Mutations in a minibinder against a molybdopterin synthase subunit

The surface covered by the binder spanned helices, strands and loops of the molybdopterin synthase catalytic subunit from Chloroflexota, and mixed aromatic and aliphatic side chains with charged ones. The binder was an 88-residue miniprotein. All structures and changes in binding described here were computed, not measured.

Target sequence: MILITHDKLAVEDIVSETRGNDKGGVVTFLGTIRDTTDTNRVLYLEYEAYGPMAEKLLKKLVAEVERKWPGIRASVAHRLGRLEIGEISMVAVVASPHRAEAFKACNFIVDQVKSDVPIWKKEVFETGEVWVGLQSSSD

Starting binder: EKLSKKERKEVAKIAEKIAEKLAKIMEKGSKSKSETGVVVEKTKKYTLDVLGVLTEDNVYFFVLVTDAKDDDEILGTMNFLIPRKKKQ

The two are predicted to dock like this:
Amino acid sequence: MILITHDKLAVEDIVSETRGNDKGGVVTFLGTIRDTTDTNRVLYLEYEAYGPMAEKLLKKLVAEVERKWPGIRASVAHRLGRLEIGEISMVAVVASPHRAEAFKACNFIVDQVKSDVPIWKKEVFETGEVWVGLQSSSD
Amino acid sequence: EKLSKKERKEVAKIAEKIAEKLAKIMEKGSKSKSETGVVVEKTKKYTLDVLGVLTEDNVYFFVLVTDAKDDDEILGTMNFLIPRKKKQ
């Protein structure tokens, strides 16, 4: 499944929808809001997206992953709007017959969402500054 | 990705031209609250959605390329940035 929503992400429901009796390994990634970025303290984040493109790219990504690793099932959810420190912005779940593929596929999904999907964040700092950035600005 | 090497170069040229124009528009309108901009360019073969996201130092671009006759047929994607010009 794919989901882009302003509502809190129902992690247990997303895992439940992704699981299957023929899947022996389930890997879940939770993207959470940290209170610091580099040297500044973050008060909260606001996530925005371009829905028409983001939905198409998430659907394509899940289809590609399920084709690349036959027998897996994947789900990706991303929350939009204001998120407080510690809240969950993203959930990726992979269910696989064997755990090795679940870890590989989950990592691939997270990397692709952060680099290719048009979801960006506004970081509001303790200093009052606001930065607009992409999720994959590491390095 | 379903684009050939030749087709990808063709689309990249189109996308880069659009992005340069969009970046100028977005930088001029930064005091007008616009942080994003989208241009949809349709050619005989392709539809390009070019999204710009304005940040402090850059304008980030996401490009989605679909079949001109089927909006659900994704042919390719591109991402790049254009550095913002110095303040005057």

The first trial combined p.Glu56Gln, p.Tyr60Arg and p.Leu64Glu, and the variant was predicted to lose much of its affinity. The original residues had touched target Trp131, Leu134, and Met53 with Lys56, respectively. The variant could not be placed reliably on the target. New charges against nonpolar surface may have been responsible, but no mutation could be singled out.

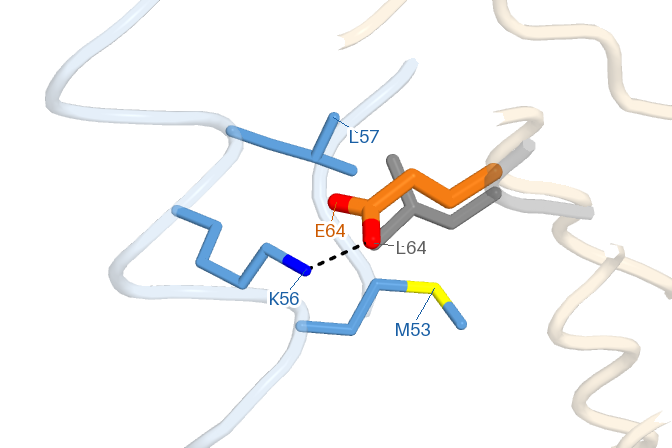
The p.Leu64Glu mutation, with the old side chain gray, the new one orange, and target Met53, Lys56 and Leu57 blue. Dashes in these pictures mark polar contacts in a single prediction; the text counts only contacts that most of the models share.

Relative to the starting design, p.Thr55Met, p.Tyr60Gln and p.Phe62Met together made a better predicted binder. Loop residue 55 moved from target Val132 to Trp131 and Gly133. On the binder's third strand, Gln60 kept the tyrosine's contact with target Leu134 and added a hydrogen bond to its backbone, while residue 62 exchanged target Val117 and Leu134 for Met53. Flexible side chains may have fitted better, although binder Asn79 lost its hydrogen bonds to the target. All three mutations were carried forward.

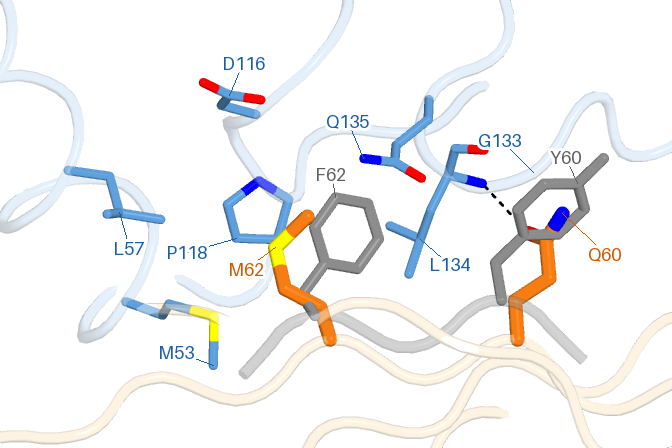
The p.Phe62Met and p.Tyr60Gln mutations beside target Met53, Asp116, Pro118, Gly133 and Leu134.

Against this new design, the p.Asp49Leu variant was predicted to bind far more weakly. On the binder's second strand, leucine still touched target Tyr50 but could not form the aspartate's hydrogen bond to it. The position appeared to need a polar, perhaps acidic, group.

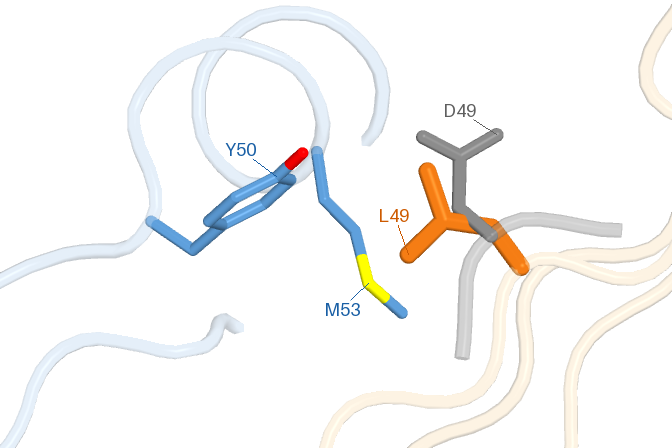
The p.Asp49Leu mutation beside target Tyr50 and Met53.

The p.Leu64Val variant was expected to suffer a large loss of affinity. From the third strand, leucine had reached Met53, Lys56 and Leu57 on a target helix, whereas valine reached only Met53. The shorter, beta-branched side chain probably could not span this patch.

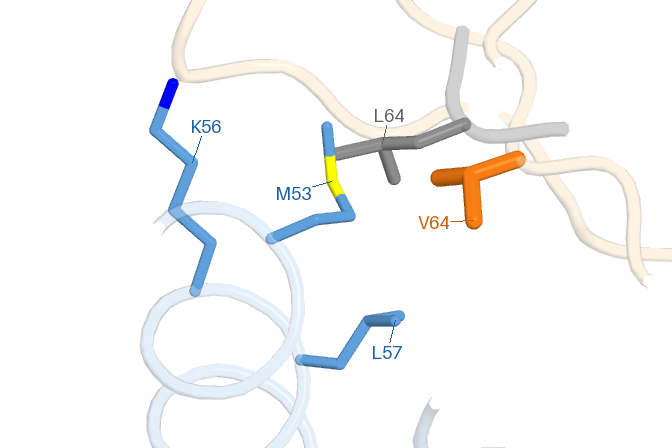
The p.Leu64Val mutation beside target Met53, Lys56 and Leu57.

Relative to the best design so far, p.Ser34Gly improved predicted binding, and it was kept. Serine, on the binder's first strand, had rested against target Trp131, while glycine only grazed target Glu48, Trp120 and Trp131. The contacts did not explain the gain, though a freer backbone may have helped.

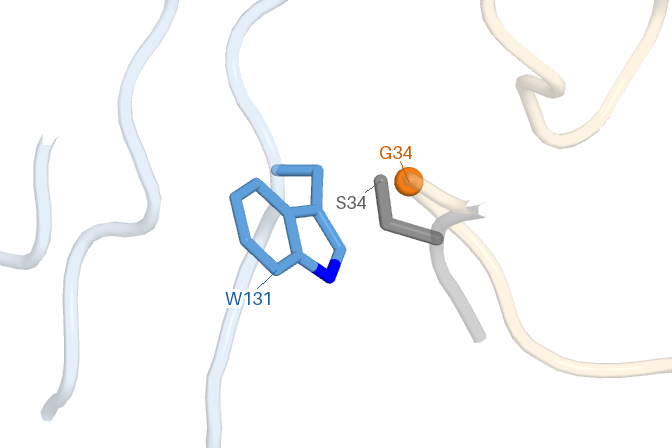
The p.Ser34Gly mutation beside target Trp131.

The p.Thr36Tyr variant bound more tightly in the prediction and became the best design so far. Both the old and new first-strand side chains lay against target Trp120, but the aromatic ring plausibly offered the tryptophan a broader surface.

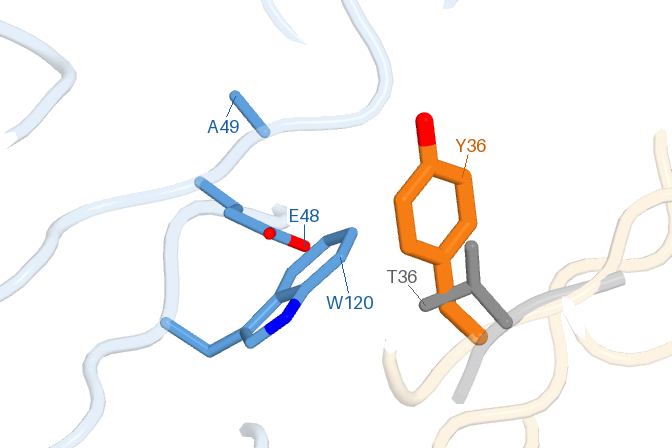
The p.Thr36Tyr mutation beside target Glu48, Ala49 and Trp120.

The variant pairing p.Met55Trp with p.Met62Ala was predicted to lose affinity. Tryptophan kept the binder loop's contacts and added target Trp120, while alanine lost target Pro118 and scarcely reached Met53. A gap at binder position 62 may have outweighed the added contact, although the mutations were not tested separately.

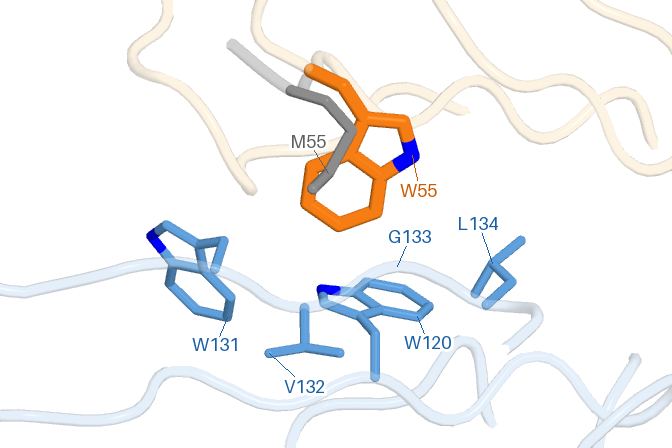
The p.Met55Trp mutation beside target Trp120, Trp131, Val132 and Gly133.

Together, p.Glu35Gly, p.Leu51Met and p.Met62Leu made a far poorer predicted binder than the best design so far. Binder residue 35 had little contact in either form. Second-strand residue 51 lost target Leu134, which residue 62 picked up, and binder Val53 and Met55 lost target Leu134 and Val132, respectively. These modest shifts did not readily account for so large an effect.

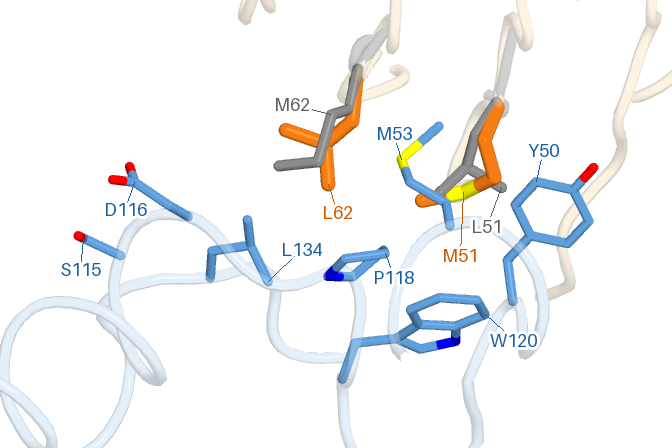
The p.Leu51Met and p.Met62Leu mutations beside target Tyr50, Met53, Pro118, Trp120 and Leu134.

With p.Lys33Leu and p.Asp49Glu, modelled binding was tighter, and both were retained. Loop residue 33, previously without a stable partner, formed a backbone hydrogen bond with target Trp131, and binder Gly34 formed one with target Trp120. The longer acid at position 49 exchanged target Tyr50 for a salt bridge with target Lys56. Either backbone pairing or charge pairing could have supplied the gain.

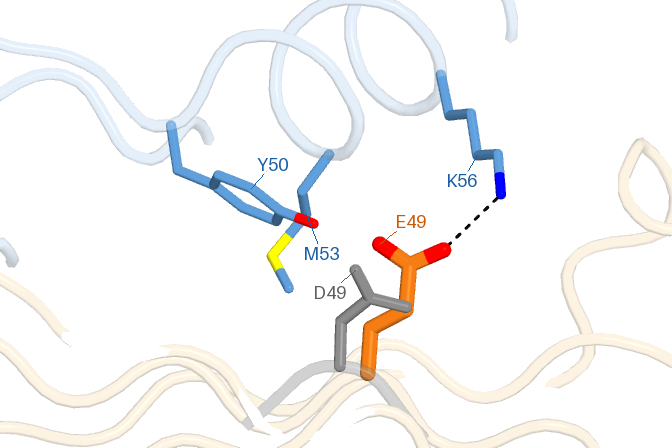
The p.Asp49Glu mutation beside target Tyr50, Met53 and Lys56.

The p.Met55Ser variant was computed to lose affinity. Methionine had lain across target Trp131 and Gly133, whereas serine made no lasting contact, presumably being too short to reach them from the binder's loop.

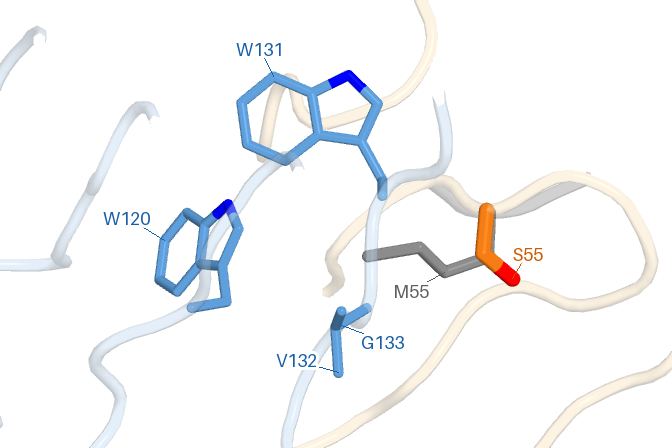
The p.Met55Ser mutation beside target Trp120, Trp131, Val132 and Gly133.

Relative to the best design so far, p.Leu64Met with p.Thr77Val gave an equivalent predicted binder, and neither was adopted. Methionine preserved the contacts with target Met53, Lys56 and Leu57, and fourth-strand residue 77 only brushed target Leu57 in either form.

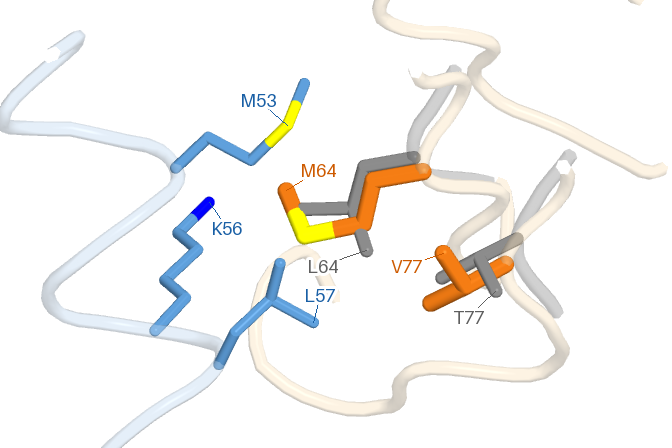
The p.Leu64Met and p.Thr77Val mutations beside target Met53, Lys56 and Leu57.

The p.Glu41Ala variant and the best design so far were predicted to bind about equally, so the glutamate stayed. Neither side chain at this first-strand position engaged the target consistently, which probably explained why the charge was dispensable.

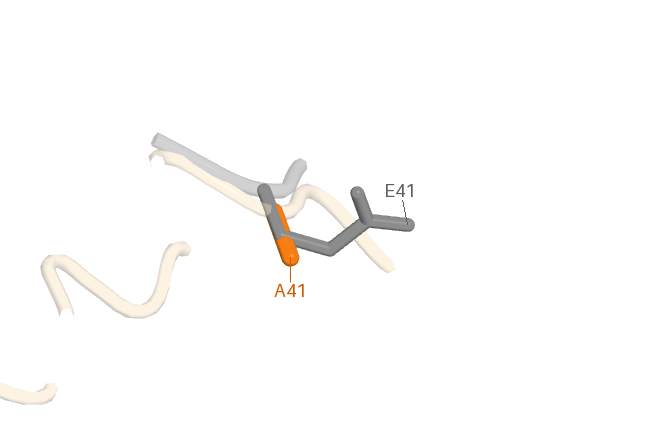
The p.Glu41Ala mutation, with no target residue near enough to draw.

The p.Lys2Ser variant was expected to keep about the same affinity and was not carried forward. This loop position near the binder's amino terminus had no stable contact with the target before or after.

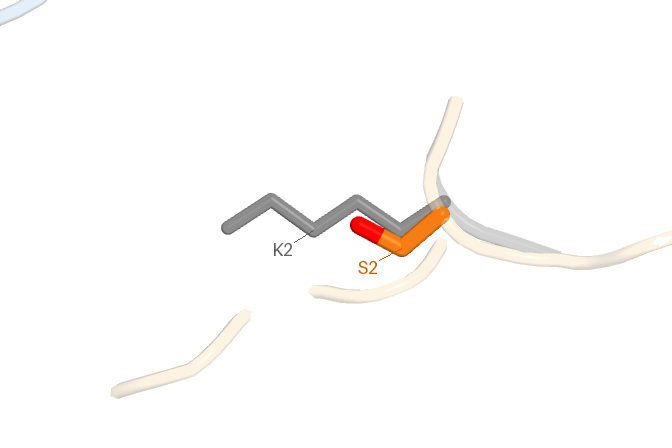
The p.Lys2Ser mutation, with no target residue close enough to show.

On its own, p.Leu64Met made a binder predicted to match the best design so far, and leucine was kept. Methionine again covered target Met53, Lys56 and Leu57, suggesting that nonpolar reach mattered more than exact shape. The salt bridge from binder Glu49 to target Lys56 disappeared without evident cost.

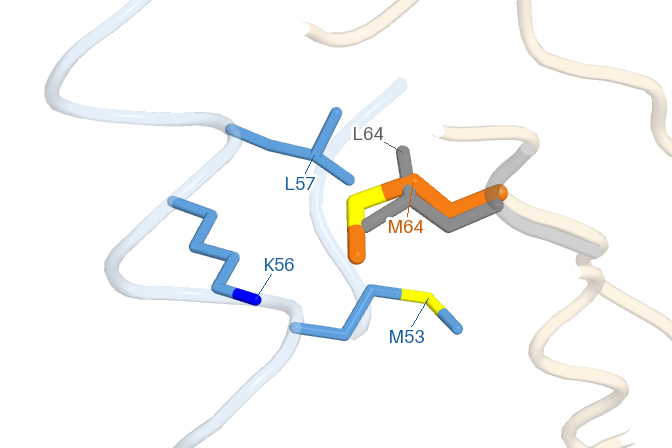
The p.Leu64Met mutation beside target Met53, Lys56 and Leu57.

With p.Val53Glu, predicted binding was far weaker. Valine, on the binder's second strand, had nestled against target Trp120 and Leu134, and the variant yielded no trustworthy bound arrangement. The cost of burying a carboxylate against these nonpolar residues was the likely cause.

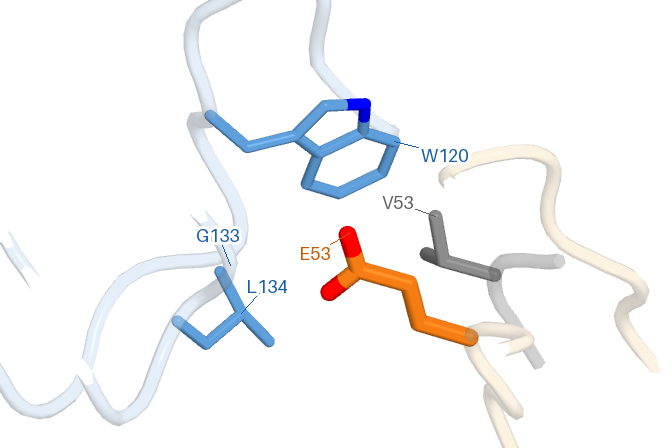
The p.Val53Glu mutation beside target Trp120, Gly133 and Leu134.

The variant carrying p.Tyr36Leu and p.Ile74Ala was predicted to lose a great deal of affinity. Binder residue 36 kept target Trp120 but lost Tyr50, which the tyrosine had by then come to touch. Loop residue 74 kept target Lys60 but lost Lys56. Both side chains had shrunk, and either loss of packing could have been responsible.

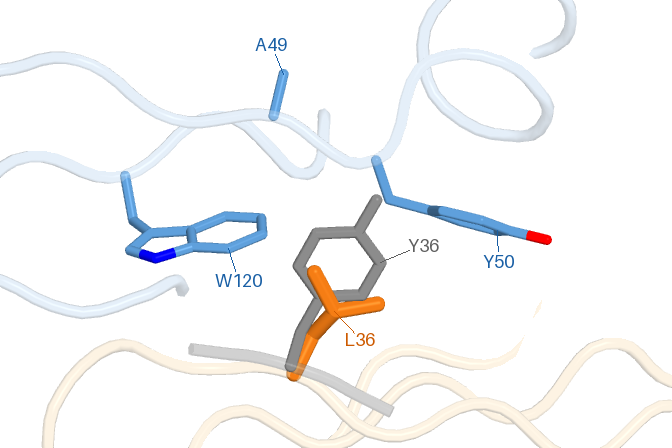
The p.Tyr36Leu mutation beside target Ala49, Tyr50 and Trp120.

The best design overall carried p.Lys33Leu, p.Ser34Gly, p.Thr36Tyr, p.Asp49Glu, p.Thr55Met, p.Tyr60Gln and p.Phe62Met. It was predicted to bind far better than the starting design, through a confidently modelled interface.

Final binder: EKLSKKERKEVAKIAEKIAEKLAKIMEKGSKSLGEYGVVVEKTKKYTLEVLGVLMEDNVQFMVLVTDAKDDDEILGTMNFLIPRKKKQ

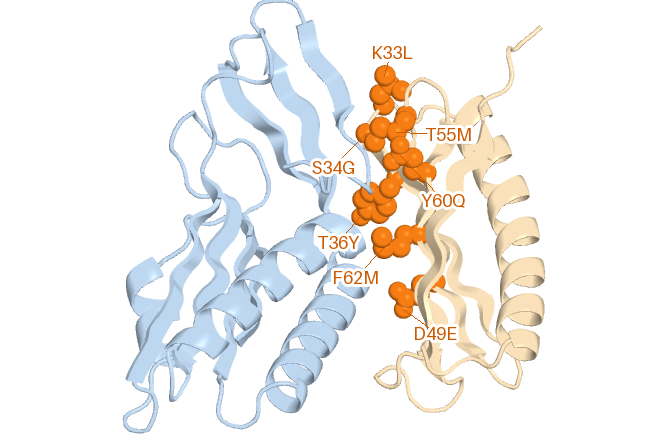
The final complex, with the target pale blue, the binder pale orange and side chains that differ from the start as orange spheres.

Overall, the predictions favored a largely nonpolar binder sheet, with Val53 against target Trp120 and Leu134, Leu51 and Met62 over target Met53 and Pro118, and leucine or methionine at position 64 along the target helix. Around this core they favored binder Tyr36 against target Tyr50 and Trp120, Gly34 where the backbone met the target's tryptophans, and Met55 reaching target Trp131. Position 49 was best served by an acid near target Tyr50 and Lys56. Support for binder Leu33, Leu51, Gln60, Met62 and Ile74 came only from contacts and combined mutations. The changes to avoid were charge in the nonpolar core, a hydrophobic replacement for the acid at position 49, and side chains at positions 55 and 64 too short to cover their patches of the target.